# Substitutions in an antibody Fv against an Enterococcus SMI1/KNR4 family protein

The binder covered a mixed surface of this Enterococcus SMI1/KNR4 family protein: strands bearing hydrophobic and charged side chains, adjoining loops, and the amino terminus. All structures and binding outcomes were computed, and none was tested experimentally.

Target sequence: MRNGMLELTDRVGLDYYFVSLSTEKDSLVIRSLNNYCKPIDKAVKLAEIEELTFGAEGELDFICFDYEEEHYHFIDYGNHLMPFLSDILRPLSVSY

Starting Fv: VH: EVKLQESGPSLVKPSQTLSLTCSVTGDSVTSGIRSWIRQFPGNRLEYMGFVFRKDFTFYNPSLKSRISITRDTSKNQYYLDLNSVTTEDTAVYYCANHGKPYWGQGTTVTVSS VL: DIELTQSPATLSVTPGNSVSISCRASQSLDDDDDDLIIFWYQQKSHESPRLLIKYNNELESGIPSRFSGSGSGTDFTLSINSVETEDLAVYFCQQAVDPIPTFGGGTKLEIK

This is the structural model for those sequences.
Amino acid sequence: MRNGMLELTDRVGLDYYFVSLSTEKDSLVIRSLNNYCKPIDKAVKLAEIEELTFGAEGELDFICFDYEEEHYHFIDYGNHLMPFLSDILRPLSVSY
Amino acid sequence: EVKLQESGPSLVKPSQTLSLTCSVTGDSVTSGIRSWIRQFPGNRLEYMGFVFRKDFTFYNPSLKSRISITRDTSKNQYYLDLNSVTTEDTAVYYCANHGKPYWGQGTTVTVSS
Amino acid sequence: DIELTQSPATLSVTPGNSVSISCRASQSLDDDDDDLIIFWYQQKSHESPRLLIKYNNELESGIPSRFSGSGSGTDFTLSINSVETEDLAVYFCQQAVDPIPTFGGGTKLEIK
Repeated sequence: MRNGMLELTDRVGLDYYFVSLSTEKDSLVIRSLNNYCKPIDKAVKLAEIEELTFGAEGELDFICFDYEEEHYHFIDYGNHLMPFLSDILRPLSVSY
Repeated sequence: EVKLQESGPSLVKPSQTLSLTCSVTGDSVTSGIRSWIRQFPGNRLEYMGFVFRKDFTFYNPSLKSRISITRDTSKNQYYLDLNSVTTEDTAVYYCANHGKPYWGQGTTVTVSS
Repeated sequence: DIELTQSPATLSVTPGNSVSISCRASQSLDDDDDDLIIFWYQQKSHESPRLLIKYNNELESGIPSRFSGSGSGTDFTLSINSVETEDLAVYFCQQAVDPIPTFGGGTKLEIK
């Protein structure tokens, strides 16, 4: 499990979430960090991830992908989110 | 080399708004999570909040609606506004980078009649 | 919020001896990947804090190897082996698990 910041673009618009990330068998589970943060509860099936991208913008590393018409953009705020997500997601990006 | 430099008044009266500027050199203000941290007499540190791209902000709940952190990319600066100050807001104020931590020199602000 | 409690508040040491500074978190800082999101800072008089240790046990570039960090769960330690006179400072722990980090109250290291 690892904490992070998610920029999510959905049908309503773009917003930021503080999240707790974990894995269940074949999914990335995304839940709000605590009861005081904006609520979010998502389960992303790894096999259905599209447009997976790893990159950097200035001093910030990011990982982003599309899933079910939503754009997920994860930002590491200094808590090693990127190594955690890379271990889960990088095997998927080899399909390029 | 990235450098953060605080500027603003050293004396503010109770009930006024404390306004500080952080000038960023050696990097774009948009290239990081730009924060304010204060240190009270007696050494206690308090993280106040940050501004991020698309003007996303997140604030320490202890400061709630009193705090505003904004940025101006054309001047490469970001700002702290703290409303309705009291003597308990007397502190050294630092601008700082979140995640990849480096700090400005700090500026002392005294809230006094 | 995760509170950090440092002890002792003040520590006095003869140069050449070793010291340990404790930081206790109000809840566990562990995660599944063995990363411990705790940082240690040194603040000398009239200066801003300087990062010493990141991620519990990673020495920041340019910091002397006599500084080290350790711990797990709720209990973390900064160790200074063979203290030198320039180590006179206040030392702070910081957690970065939450987006709004919190700091310990500080430990003042005095040199005899």

Numbering runs sequentially along each chain. Binder residues are marked heavy or light, and the reference is the best design at the time of each trial.

## Heavy p.Asn97Lys + light p.Tyr55His + light p.Pro99Trp

Heavy Asn97 grazed target Glu59. Light Tyr55 hydrogen-bonded to the target Gly78 backbone and packed against His80, while light Pro99 rested on target Phe18, Leu33 and Tyr77. The variant was predicted to perform worse than the reference, the starting Fv. The lysine paired with target Glu59, but the histidine lost the hydrogen bond and the tryptophan shifted to target Tyr36 and Cys37. Heavy His98 also left target Tyr77, so the losses probably outweighed the new salt bridge.

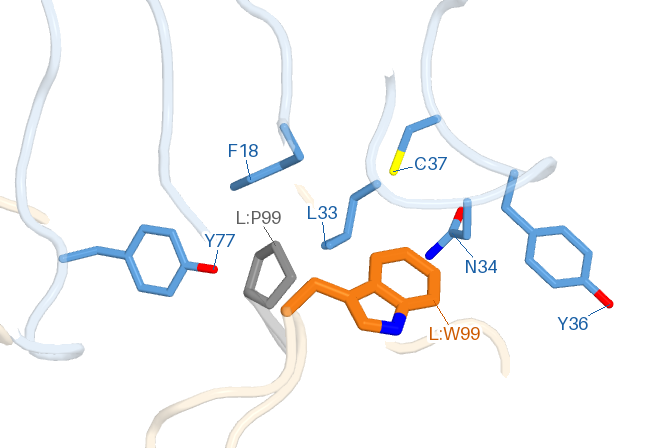
Light p.Pro99Trp near target Phe18, Leu33, Tyr36, Cys37 and Tyr77, with the old side chain gray, the new orange and the target blue. These views use one predicted model apiece and draw its polar contacts as dashes; only those that persist from model to model count as bonds in the text.

## Heavy p.Phe56Glu

Heavy Phe56 lay against target Met5, Tyr16 and Phe18. Predicted binding fell with glutamate. It retained only Tyr16, and heavy Phe52 lost target Leu60 and Ile75. A carboxylate probably suited this hydrophobic patch poorly.

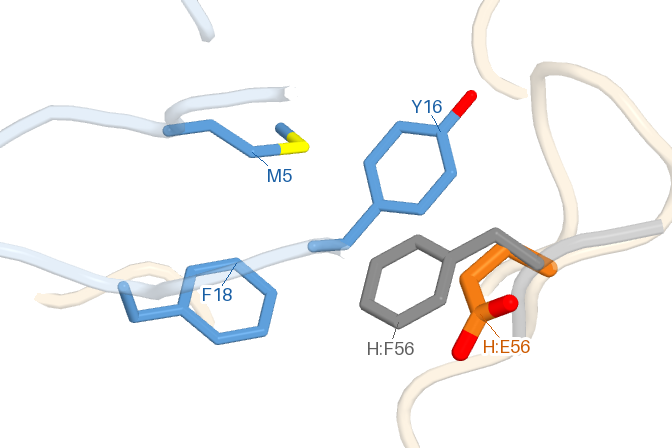
Heavy p.Phe56Glu with target Met5, Tyr16 and Phe18.

## Light p.Tyr55Lys

Light Tyr55 contacted target Gly78 and His80. With lysine, modelled recognition about equalled that of the reference, which was retained. Packing against His80 survived without the Gly78 hydrogen bond, suggesting that bond was dispensable.

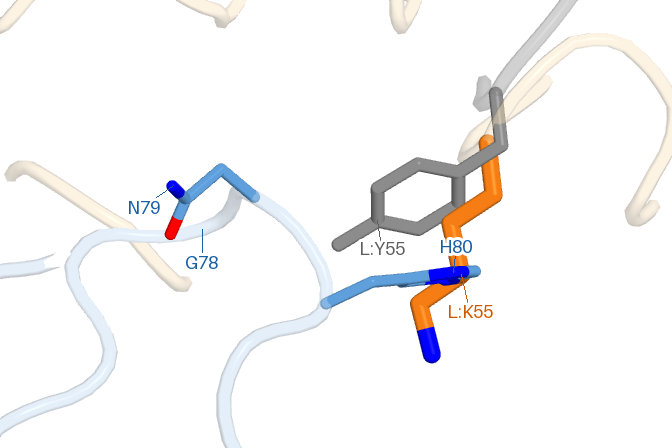
Light p.Tyr55Lys with target Gly78, Asn79 and His80.

## Heavy p.Gly99Asn

Heavy Gly99, in CDR-H3, only brushed target Tyr77 and Gly78. The variant was the stronger predicted binder and became the reference. The asparagine hydrogen-bonded to the target Tyr77 backbone, and heavy Lys100 to the target Glu59 backbone. A small amide probably reached polar groups that glycine could not.

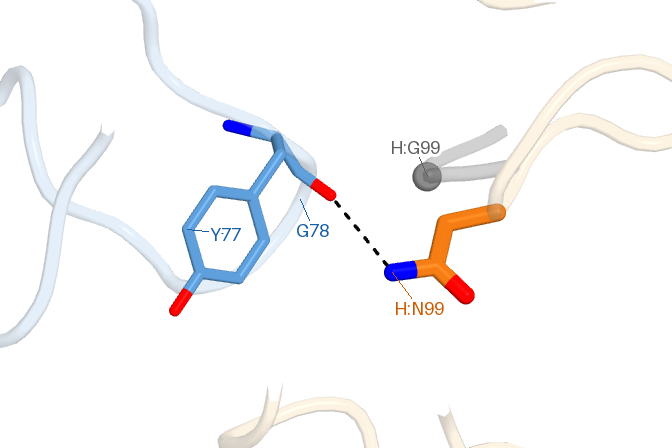
Heavy p.Gly99Asn with target Tyr77 and Gly78.

## Heavy p.Phe58Tyr + heavy p.His98Arg + light p.Pro99Trp

Heavy Phe58 and light Pro99 shared target Phe18, and heavy His98 packed and hydrogen-bonded at target Tyr77. The resulting binder was expected to be far looser than the reference. The tyrosine made no stable contact, the arginine lost the hydrogen bond, and the tryptophan exchanged target Leu33 and Tyr77 for Cys37. Heavy Phe50 also left target Phe18, suggesting that the added bulk disrupted this patch.

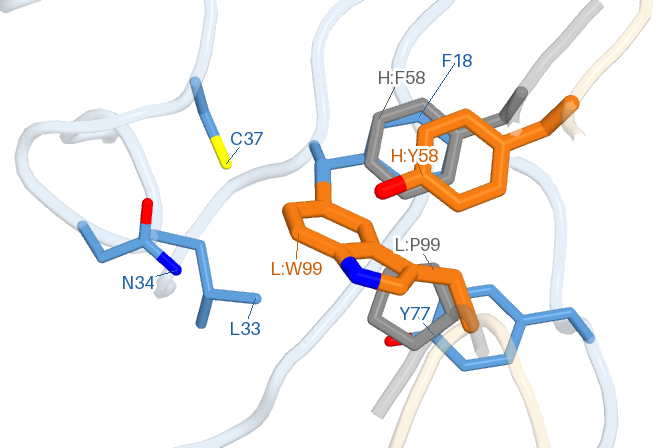
Light p.Pro99Trp and heavy p.Phe58Tyr near target Phe18, Leu33, Cys37 and Tyr77.

## Heavy p.Lys54Val + heavy p.Asn99Tyr + heavy p.Tyr102His

Heavy Lys54 lay along target Leu14 and Tyr16, heavy Asn99 bonded to the target Tyr77 backbone, and heavy Tyr102 met target Glu59. The variant performed worse than the reference in the prediction. The valine and histidine scarcely reached the target, and the new tyrosine packed without hydrogen bonding. Heavy Lys100 also released target Glu59. Any of these losses could have contributed.

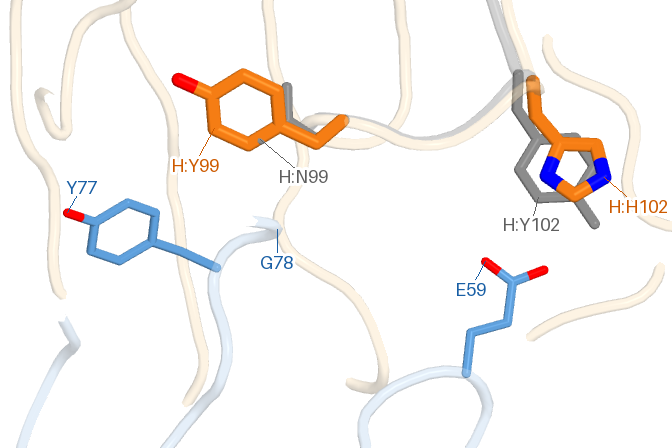
Heavy p.Asn99Tyr and heavy p.Tyr102His with target Glu59, Tyr77 and Gly78.

## Light p.Val97Tyr

Light Val97 hydrogen-bonded through its backbone to target Asn3 and Tyr77. Computed binding was essentially flat with tyrosine, and the reference stood. The bonds persisted, as backbone interactions can, while added packing on Asn3 brought no evident benefit.

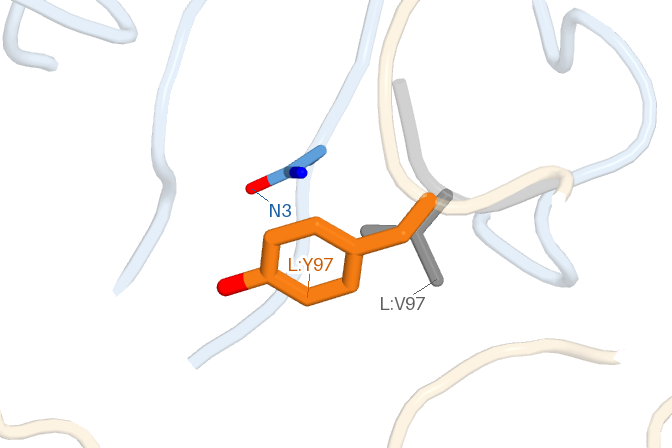
Light p.Val97Tyr with target Asn3.

## Heavy p.Thr30Asp + heavy p.His98Gln + light p.Val97Tyr

Heavy Thr30 had no stable contact, heavy His98 engaged target Tyr77, and light Val97 bonded to target Asn3 and Tyr77. Predicted recognition improved, and all three substitutions entered the reference. The aspartate made no lasting contact, the glutamine kept the Tyr77 backbone bond, and the tyrosine packed on Asn3. Heavy Asn99 traded its Tyr77 bond for packing on target Leu60, and heavy Lys100 gained a salt bridge with target Asp61. This CDR-H3 rearrangement may explain the gain, which the tyrosine alone had not produced.

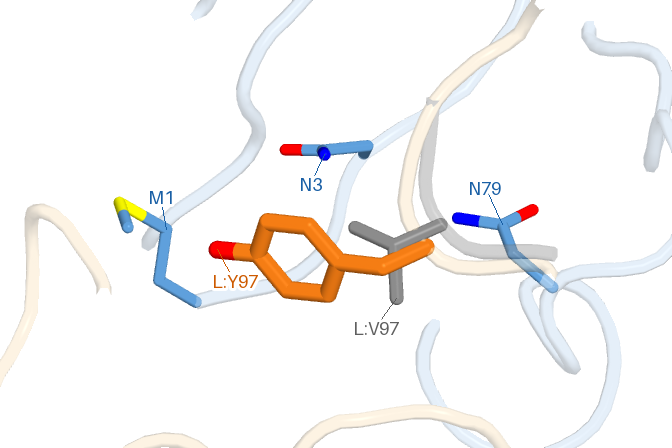
Light p.Val97Tyr with target Met1, Asn3 and Asn79.

## Heavy p.Arg53Thr + heavy p.Tyr102Asn + light p.Tyr55Ser

Heavy Arg53 formed salt bridges with target Glu7 and Glu57 and a hydrogen bond to His73. Heavy Tyr102 skimmed target Glu59, and light Tyr55 leaned on target His80. The variant was the weaker predicted binder. The serine hydrogen-bonded to His80, but the threonine and asparagine made little or no contact, and heavy Lys100 lost target Asp61. Lost charge pairing was a plausible cause.

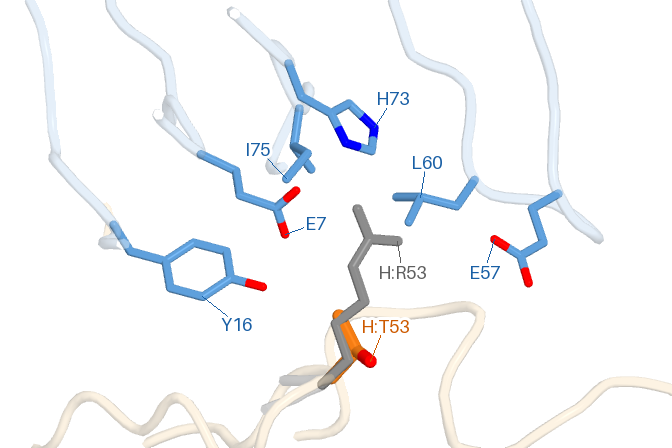
Heavy p.Arg53Thr near target Glu7, Glu57 and His73.

## Heavy p.Ile33Leu + heavy p.Phe56Leu + light p.Ala96Asp

Heavy Ile33 spanned target Met5 and Tyr77, heavy Phe56 covered target Met5, Tyr16 and Phe18, and light Ala96 grazed target Tyr77 to Asn79. The model gave a looser binder than the reference. Heavy Leu33 lost target Met5 and heavy Leu56 lost target Phe18, while the aspartate remained marginal. Shape apparently mattered as well as hydrophobicity.

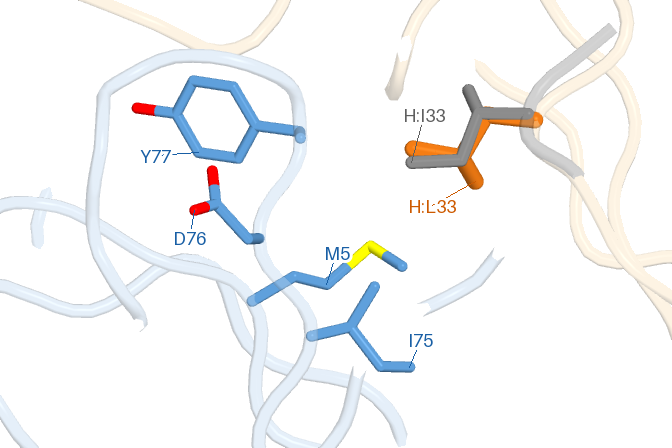
Heavy p.Ile33Leu near target Met5 and Tyr77.

## Heavy p.Tyr102Lys

Heavy Tyr102 only grazed target Glu59. The lysine variant was predicted to perform on par with the reference and was not kept. It formed a salt bridge with Glu59, but heavy Lys100 lost its bonds to target Glu59 and Asp61, so the changes may have cancelled.

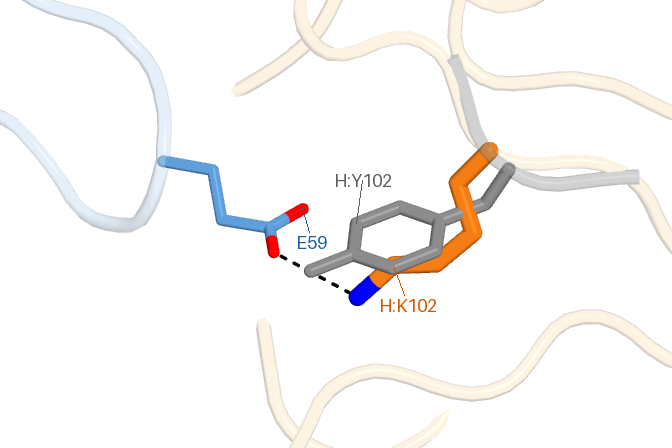
Heavy p.Tyr102Lys with target Glu59.

## Heavy p.Phe58Leu

Heavy Phe58 packed against target Phe18. Modelled binding stayed about level with leucine, leaving the reference unchanged. The contact persisted, so an aromatic ring seemed unnecessary here.

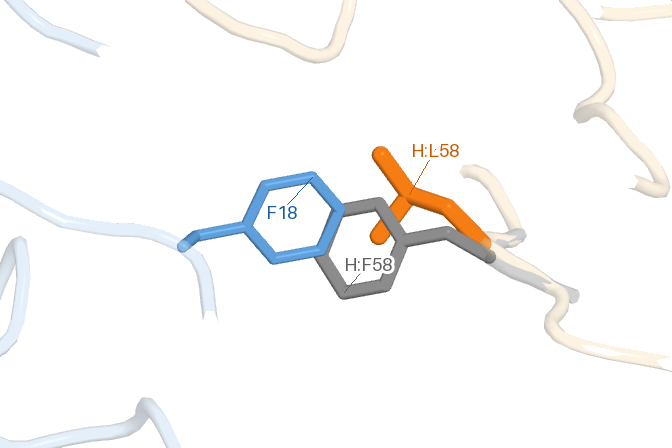
Heavy p.Phe58Leu with target Phe18.

## Heavy p.Phe52Leu + light p.Phe39Ile + light p.Tyr55Gln

Heavy Phe52 sat among target Met5, Tyr16, Leu60 and Ile75. Light Phe39 brushed target Gly78, and light Tyr55 rested on target His80. Predicted recognition was far poorer than in the reference. The leucine lost Leu60 and Ile75, the isoleucine made no stable contact, and the glutamine bonded to the Gly78 backbone. An underfilled hydrophobic site was the likeliest cause, although no trial isolated it.

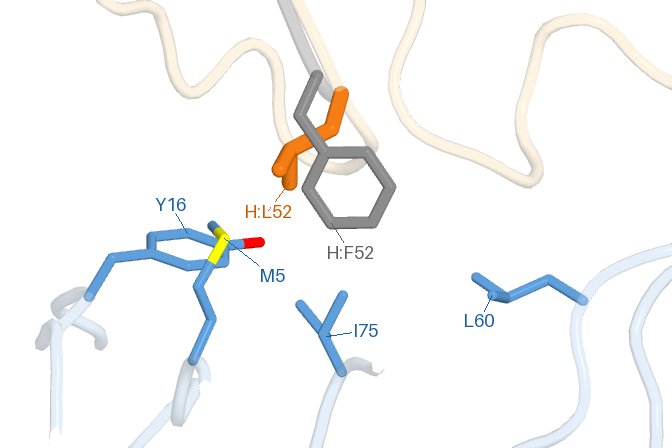
Heavy p.Phe52Leu with target Met5, Tyr16, Leu60 and Ile75.

## Heavy p.Ile33Ser + light p.Tyr97Lys + light p.Asp98Lys

Heavy Ile33 contacted target Met5 and Tyr77. Light Tyr97 bonded to target Asn3 and Tyr77, which light Asp98 grazed. The variant was by far the weaker binder in the prediction. The serine lost the packing, while light Lys97 kept its backbone bonds and light Lys98 stayed peripheral. Lost hydrophobic contact probably contributed, as might added positive charge toward target Arg2.

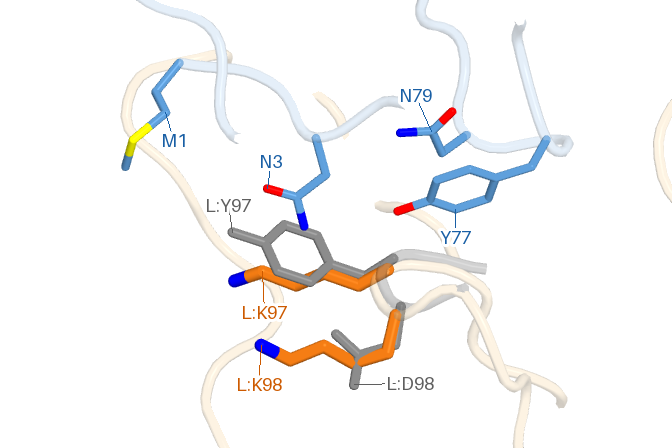
Light p.Tyr97Lys and light p.Asp98Lys near target Asn3 and Tyr77.

## Heavy p.Ser31Asn + heavy p.Phe58Leu + light p.Asp31Tyr

Heavy Ser31 touched target Glu57, heavy Phe58 target Phe18, and light Asp31 target Met1. The resulting binder was expected to be tighter and became the reference. The asparagine and leucine preserved their contacts. The tyrosine lay along target Met1, Arg2 and Asn3 and hydrogen-bonded to Asn3 and Asn79, while light Asp33 paired with target Arg2. Heavy Arg53 lost target Glu7 and His73. Wider coverage of the amino terminus plausibly helped, but the tyrosine was not tried alone.

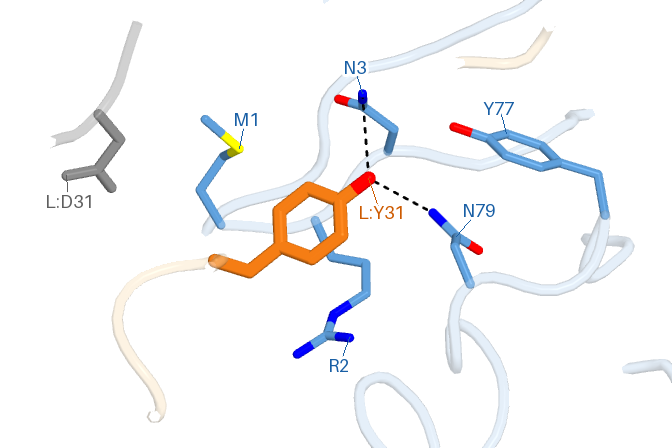
Light p.Asp31Tyr with target Met1, Arg2, Asn3 and Asn79, the old binder overlaid on the new pose.

## Heavy p.Asp27Asn

Heavy Asp27 hydrogen-bonded to the target Glu59 backbone. The asparagine variant performed like the reference in the prediction and was not adopted. That bond and the salt bridge from heavy Lys100 to target Asp61 disappeared, perhaps offset by heavy Arg53 regaining target Glu7 and His73.

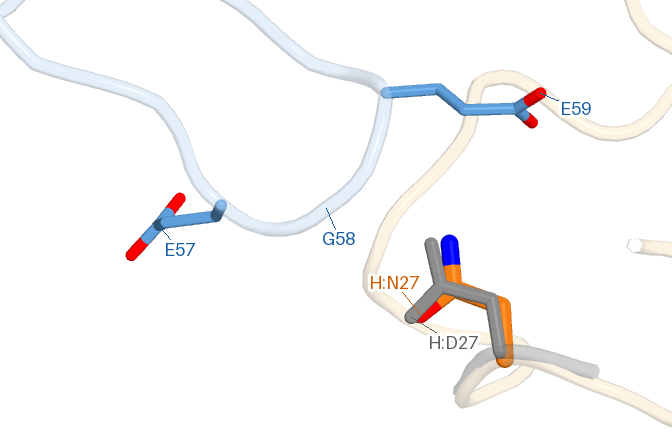
Heavy p.Asp27Asn with target Glu57, Gly58 and Glu59.

## Final design and target preferences

The best design carried heavy p.Thr30Asp + p.Ser31Asn + p.Phe58Leu + p.His98Gln + p.Gly99Asn and light p.Asp31Tyr + p.Val97Tyr. It was predicted to bind far better than the starting Fv, with a confidently modelled interface.

Final Fv: VH: EVKLQESGPSLVKPSQTLSLTCSVTGDSVDNGIRSWIRQFPGNRLEYMGFVFRKDFTLYNPSLKSRISITRDTSKNQYYLDLNSVTTEDTAVYYCANQNKPYWGQGTTVTVSS VL: DIELTQSPATLSVTPGNSVSISCRASQSLDYDDDDLIIFWYQQKSHESPRLLIKYNNELESGIPSRFSGSGSGTDFTLSINSVETEDLAVYFCQQAYDPIPTFGGGTKLEIK

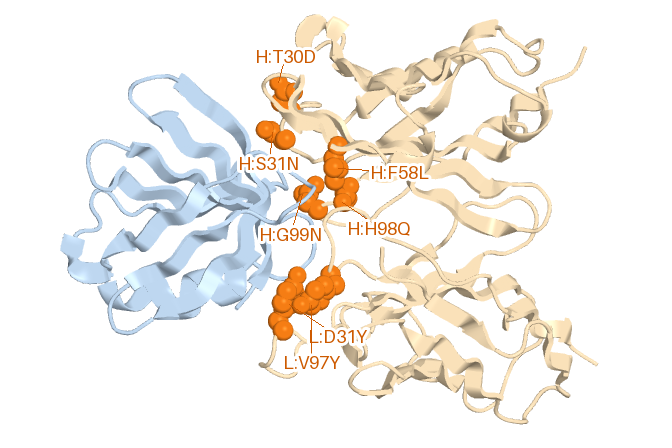
The final complex, with the target pale blue, the binder pale orange and the substituted side chains as orange spheres.

The predictions favored hydrophobic coverage of target Met5, Tyr16, Phe18, Leu60, Ile75 and Tyr77, using heavy Ile33, Phe50, Phe52 and Phe56 and compact light Pro99. Heavy position 58 accepted phenylalanine or leucine.

Around this core, they favored amides at heavy positions 98 and 99, with heavy Arg53 and Lys100 facing target Glu57 and Asp61. At the target's amino terminus, the preferred design placed light Tyr31 along the chain and light Asp33 and Asp35 against Arg2. Light positions 55 and 97 tolerated some variation.

The predictions argued against charge at heavy position 56 and, from combined substitutions only, against shrinking or reshaping heavy Ile33, Phe52 or Phe56, removing heavy Arg53, or placing tryptophan at light position 99. Extra salt bridges to target Glu59 brought no predicted gain when other contacts were lost.